Tuning a minibinder against an HK97 gp10 family phage protein

The target, an HK97 gp10 family phage protein: MAKSRLKIKIEGADDVLRAFDRFDKASRENLRSTVRKNANALRKAIKNRAPVDSGNLRDSIAAKYDKDGLGADVGPTKPKGSHAHLLEFGTVKMPARPFITPSAEEQRPKYLDDVRKAVKGAIP

The starting design, a 69-residue minibinder: MRARFRARRRRLFLDAVAIPADRIDEFAPFEIDDRPDGRWFRIDDAGLLDFLRRRFRRFFRRFRRRLRR

Co-folded model of the target and the binder:
Amino acid sequence: MAKSRLKIKIEGADDVLRAFDRFDKASRENLRSTVRKNANALRKAIKNRAPVDSGNLRDSIAAKYDKDGLGADVGPTKPKGSHAHLLEFGTVKMPARPFITPSAEEQRPKYLDDVRKAVKGAIP
Amino acid sequence: MRARFRARRRRLFLDAVAIPADRIDEFAPFEIDDRPDGRWFRIDDAGLLDFLRRRFRRFFRRFRRRLRR
């Protein structure tokens, strides 16, 4: 009687630990996929908004991924993208033509929704 | 029997991973990263994964205590 109850308690804890390990692995994989999807979507959105006469600027927009795949940076690369800030914010002689910020604002709610789904989908 | 145990386990996980909507940005930032050469944006899920791991470990200690009863 007592040995059976103790064995059941130990087996229950082991089951939870195994479920946690599966959840942790699945969460990591799902979150990596979320980063790839949303960084690529943001990159494409920025390129689509880039001014037409700025072919070098469009070509400069990159997504750079962390080695672990859990993060990414998206933006204009040098040298082709060196004037991106002038277009985004404008100058005394040139009105602002924002293309990066509005793309990011559009993507933010999609990313947050994908993150919630990624974690929920990892539950065993 | 086994389905009921898995259902309890899933409920415990759902409680452990519940994140208030207003705090998701804190743990999975989507942020401006202004550099000298232009505006970049940073996506970062690593903090969320670390938060979930810590939260689950805290929850698991309480779960173990209940199993002793």

The site combines a strand edge with several helices. The binder's second strand makes backbone hydrogen bonds to target Ala72 and Val74, its two helices lie against a nonpolar patch around target Val16, Phe20 and Phe23, and its first loop and strand follow the target helix bearing Tyr111 and Val115. All structures and binding effects here are computed, and it would take experiments to confirm them. Each candidate mutates the current lead, initially the starting design.

The first candidate, A28F/D44E/L67M, gives a large predicted loss. In the current lead, binder Ala28 sits in a loop against target Tyr111 and Val115, Asp44 skims the interface, and Leu67 meets target Lys9. The mutant cannot be placed reliably on the target, so its contacts are unknown. Phenylalanine may be too big for position 28, but that is a guess.

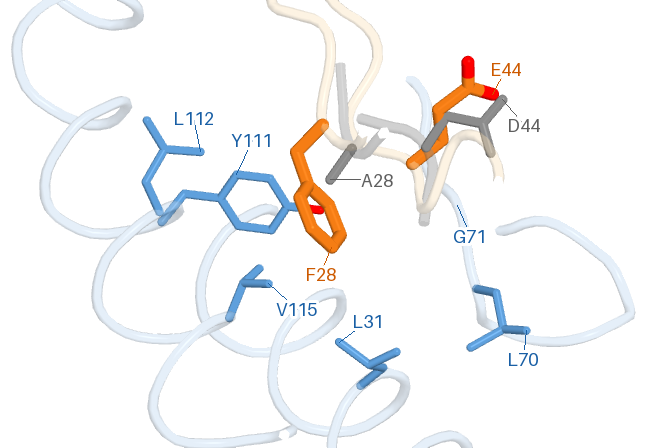
A28F and D44E near target Leu70, Tyr111 and Val115, with old side chains in gray, new ones in orange and target residues in blue. Throughout, dashed lines are the polar contacts of just the one model drawn; only those that persist from model to model count as bonds in the text.

With R55L/R68A, computed binding goes down. Both positions lie in the binder's second helix, and neither has a lasting target contact before or after. Elsewhere, binder Arg10 loses its hydrogen bond to the backbone of target Ile123. Removing positive charge could act indirectly, but the local contacts offer no explanation.

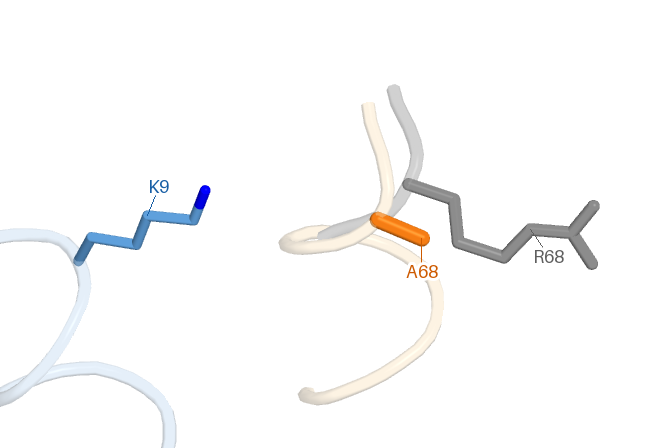
R68A, shown with target Lys9.

A21F/F41I is expected to enhance affinity. Binder Ala21, in a loop, only grazes target Arg116, whereas Phe21 lies against Arg116 and Lys120 and adds a backbone hydrogen bond to Arg116. The long carbon stems of these charged residues can make a good bed for a ring. On the binder's second strand, Ile41 keeps the backbone pairing with target Val74 and trades contact with Thr101 for the more hydrophobic Leu42. Its branched shape also suits a strand. Either mutation could be responsible, and both pass into the current lead.

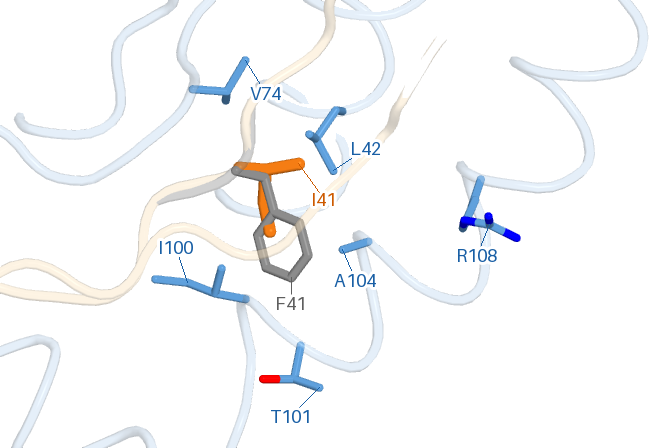
F41I among target Leu42, Val74, Ile100, Thr101 and Ala104.

Predicted binding is reduced by A28I/D45L. Binder Ile28 adds target Leu112 to the alanine's neighbors. Leu45, in the loop after the binder's second strand, keeps the aspartate's contacts with target Leu31 and Leu70 and also reaches Thr34, Val35, Tyr111 and Val115. Meanwhile, binder Val17 and Ile19 lose touch with target Phe20 and Ile123, respectively. The added bulk may buy local packing at the expense of the wider fit.

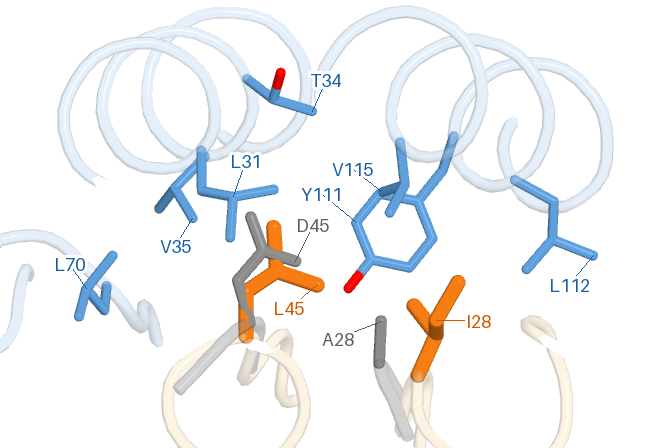
D45L and A28I with target Leu31, Val35, Tyr111, Leu112 and Val115.

R9K/A28G/F30M brings a predicted loss. In the binder's first helix, Lys9 forms a salt bridge with target Asp15, whereas Arg9 sits near the like-charged target Arg22. Met30, on the binder's first strand, retains most of the phenylalanine's contacts, though not target Leu42. Binder Gly28 gives up the alanine's hold on target Tyr111 and Val115. Losing that methyl group and loosening the loop may outweigh the better charge pairing.

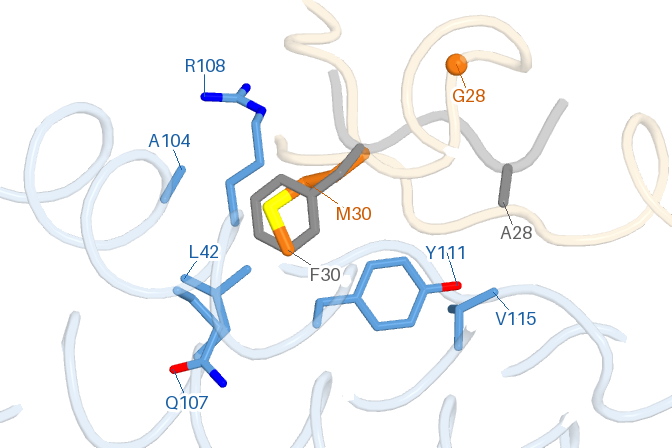
F30M and A28G beside target Leu42, Arg108, Tyr111 and Val115.

Computed binding goes up with R9A/F13I/F60Y. Binder Ala9 removes the positive charge near target Arg22 and touches Pro124, while neighboring binder Arg8 gains a salt bridge to target Asp15. Along the same helix, Ile13 covers the same target residues as the phenylalanine: Ala19, Phe20, Phe23 and Pro124. In the binder's second helix, Tyr60 keeps target Leu17 but loses Ala13. Relief of charge repulsion is a plausible cause, though no mutation is tested alone. All three join the current lead.

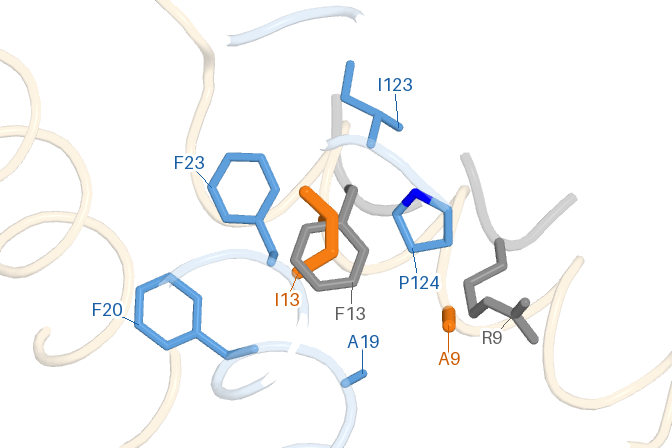
F13I and R9A with target Ala19, Phe20, Phe23 and Pro124.

P29G/G38F/Y60L is expected to hurt badly. The local changes look harmless: binder Gly29 gains a backbone hydrogen bond to target Tyr111, Phe38 reaches target Lys78, and Leu60 still meets target Leu17. However, binder Ala9 and Ile13 both come away from target Pro124. Proline stiffens a loop and glycine permits tight turns, so replacing them may disturb the backbone that positions the interface.

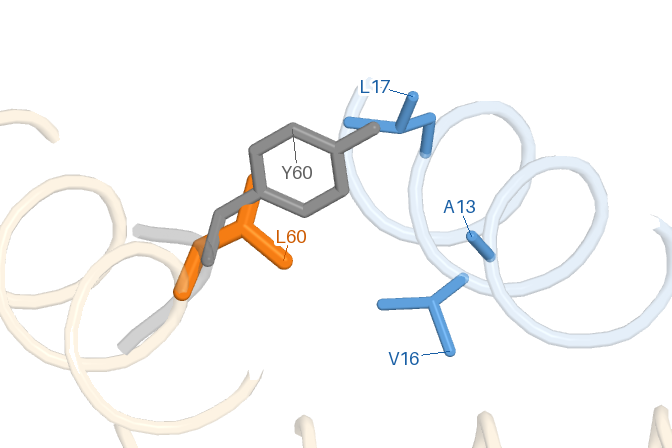
Y60L near target Ala13, Val16 and Leu17.

F30V/F63W leaves predicted binding essentially unchanged, so the current lead stays. Binder Val30 keeps target Arg108 and Tyr111, with a backbone hydrogen bond to the former, but no longer reaches Ala104 or Gln107. Trp63, in the binder's second helix, covers target Ala13 and Val16 just as phenylalanine does. Position 30 appears able to manage without a ring.

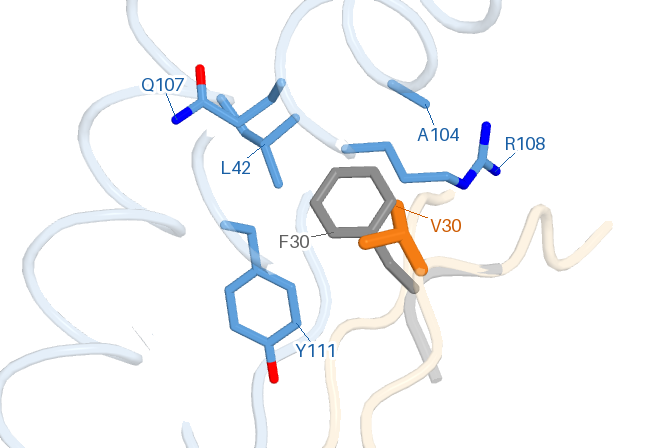
F30V beside target Ala104, Gln107, Arg108 and Tyr111.

A large predicted loss follows A28L/I41Y/L48V. Binder Leu28 adds contact with target Leu112, Tyr41 keeps the isoleucine's partners, and position 48 in the second helix stays at the fringe. Farther off, the salt bridge from binder Arg8 to target Asp15 disappears. The contacts do not single out a cause, but leucine may crowd position 28, and a tyrosine hydroxyl may sit poorly among target Leu42, Ile100 and Ala104.

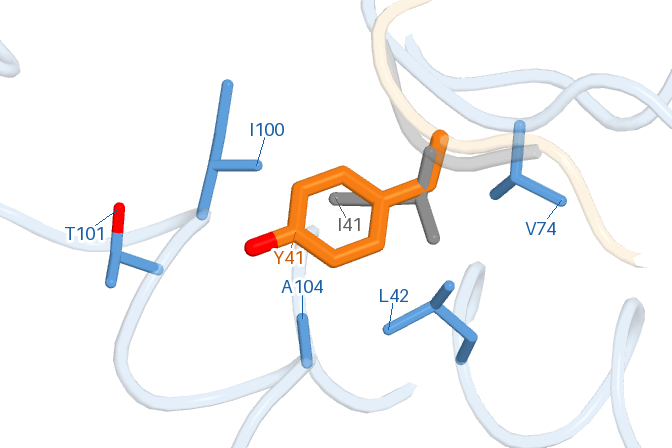
I41Y among target Leu42, Val74, Ile100 and Ala104.

With F30L/D44E, computed binding holds about level, and neither mutation is kept. Binder Leu30 preserves the phenylalanine's packing, adds target Leu42 and makes a backbone hydrogen bond to Arg108. Binder Glu44 gains a backbone hydrogen bond to target Tyr111, while binder Asp25 loses its salt bridge with target Arg108. Since D44E is tolerated here, it looks a less likely culprit in the first candidate.

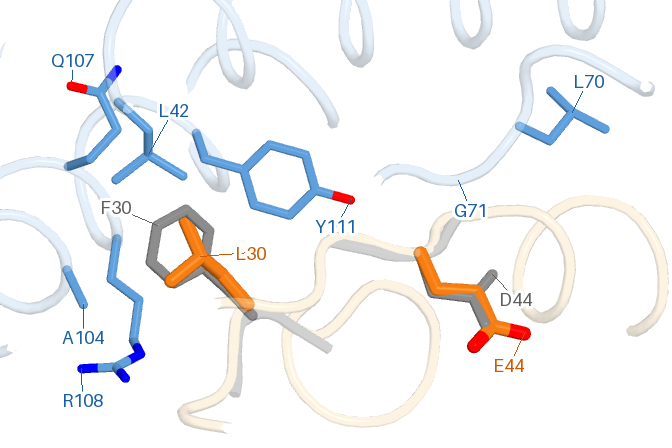
F30L and D44E with target Leu42, Leu70, Arg108 and Tyr111.

R6E/A28R is expected to reduce affinity. Binder Arg6, in the first helix, rests on target Pro124, and Ala28 on target Tyr111 and Val115, but neither replacement holds any steady contact. A long, charged arginine seems ill suited to the alanine's nonpolar niche. Larger, smaller and charged residues at position 28 have now all accompanied predicted losses, although always alongside other mutations.

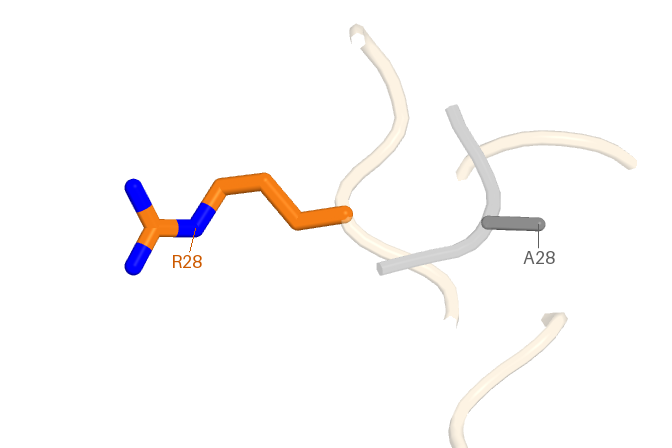
A28R, with the old binder laid onto the new pose and no target residue close enough to draw.

Predicted binding is about the same for F30V/L52A, and the current lead is retained. Binder Val30 again holds target Arg108 and Tyr111 while giving up Ala104 and Gln107. In the binder's second helix, shortening Leu52 to alanine leaves only a glancing contact with target Phe23. That leucine's packing apparently adds little, or else new contacts, such as binder Phe21 with target Val119 and Ile123, make up for it.

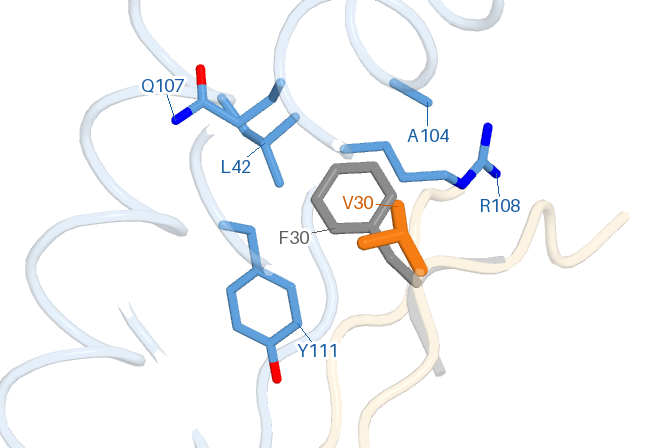
F30V with target Leu42, Ala104, Arg108 and Tyr111.

D44Y/L52W sends computed binding down. Binder Tyr44 remains as peripheral as the aspartate, while Trp52 extends beyond target Phe23 to Ser27 and Val119. The binder's first helix loses some contact with target Pro124, along with its salt bridge to Asp15. The bulky tryptophan may shift the fit, though its effect cannot be separated from the tyrosine's.

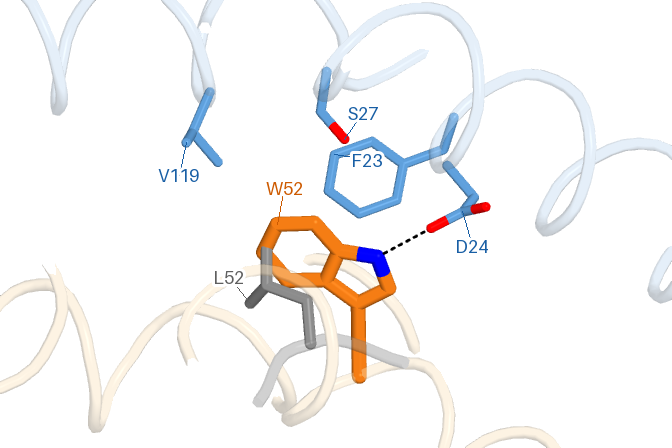
L52W near target Phe23, Asp24, Ser27 and Val119.

I24W/W40Y makes little difference to predicted binding and is not carried forward. In the binder's first loop, Trp24 keeps target Val115 and Arg116 and adds Val119. On its second strand, Tyr40 covers only target Gly75 and Pro76, where tryptophan also spans Lys64, Asp73, Val74 and Thr77. The hydrogen bond to the Pro76 backbone survives, so a smaller ring with a hydrogen bond donor may suffice. The first helix loses the same contacts noted for the previous candidate, suggesting that those alone do not decide the outcome.

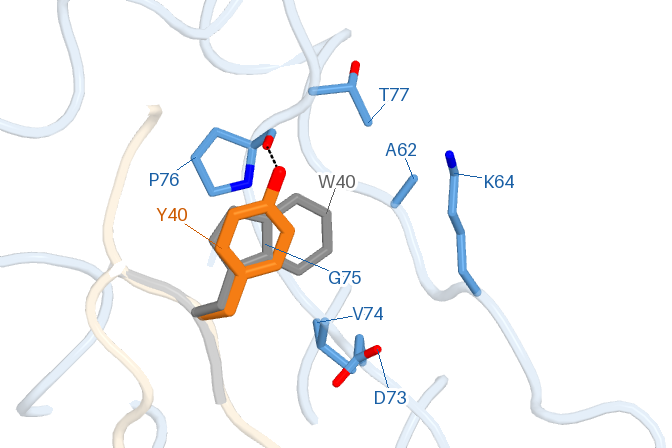
W40Y beside target Lys64, Asp73, Gly75 and Pro76.

W40V/D44F results in a predicted loss. Binder Val40 touches only target Asp73, giving up most of the tryptophan's coverage and the hydrogen bond to Pro76. Binder Phe44, like the aspartate, hardly engages the target. The contrast with tyrosine suggests that a ring and donor matter at position 40, but both candidates with an aromatic residue at 44 fare worse, so that mutation may share the blame.

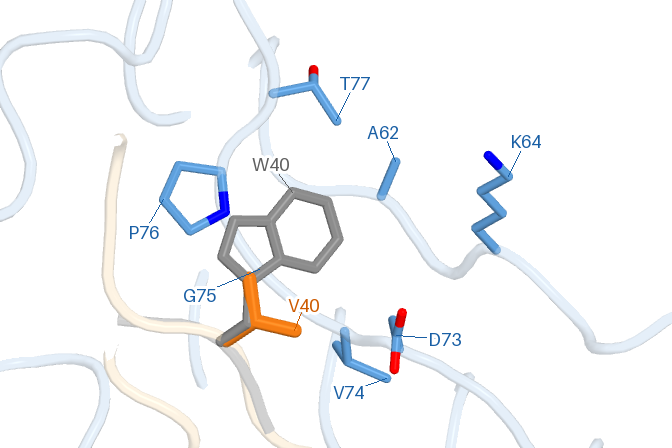
W40V beside target Lys64, Asp73, Gly75 and Pro76.

R10E/R42Q is expected to reduce affinity sharply. In the current lead, Arg10 of the binder's first helix lies against target Ile123 and hydrogen bonds to the Pro124 backbone, while Arg42 on its second strand forms salt bridges with target Asp66 and Asp73. No dependable bound structure emerges for the mutant. Glutamate cannot donate that hydrogen bond and neutral glutamine cannot form salt bridges, so either change could account for the result.

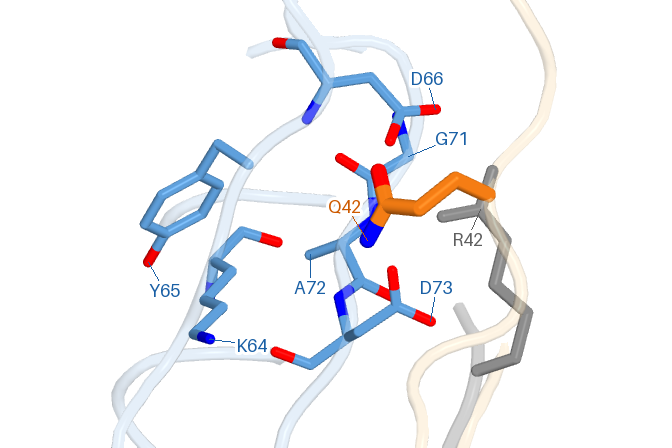
R42Q near target Asp66, Gly71 and Asp73, with the variant laid onto the earlier design's pose.

The best design overall is R9A/F13I/A21F/F41I/F60Y, which has a confidently modelled interface and improved predicted binding over the start.

Its sequence: MRARFRARARRLILDAVAIPFDRIDEFAPFEIDDRPDGRWIRIDDAGLLDFLRRRFRRFYRRFRRRLRR

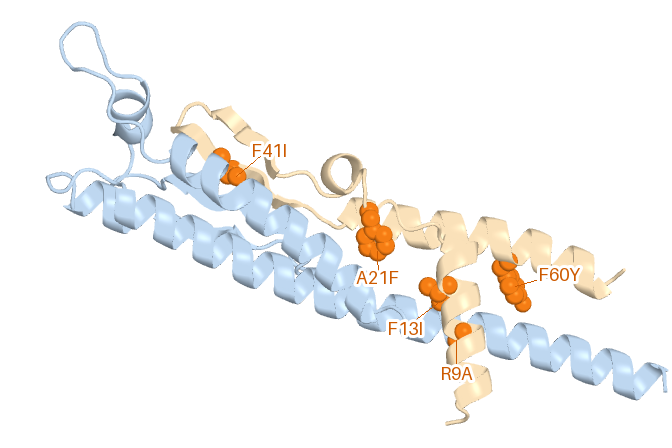
The whole final complex, with the target in pale blue, the binder in pale orange and side chains that differ from the start as orange spheres.

For this target, the predictions favor a binder strand paired with target Ala72 and Val74. Along that strand they prefer a hydrogen-bonding aromatic at 40, a nonpolar residue such as isoleucine at 41, and arginine at 42 facing target Asp66 and Asp73. In the binder's first helix and loop, they favor a small neutral residue at 9, arginine at 10 by the end of the target chain, a hydrophobic residue at 13, phenylalanine at 21 against target Arg116 and Lys120, and alanine at 28 against target Tyr111 and Val115. Binder position 30 accepts phenylalanine, leucine or valine, and tyrosine at 60 fits beside target Leu17.

The predictions argue against replacing binder Ala28, removing the arginines at 10 and 42, disturbing Pro29 and Gly38, or adding hydrophobic bulk at 44, 45 and 52. Because the mutations come in groups, each of these preferences is an inference, but extra contact alone repeatedly fails to improve computed binding.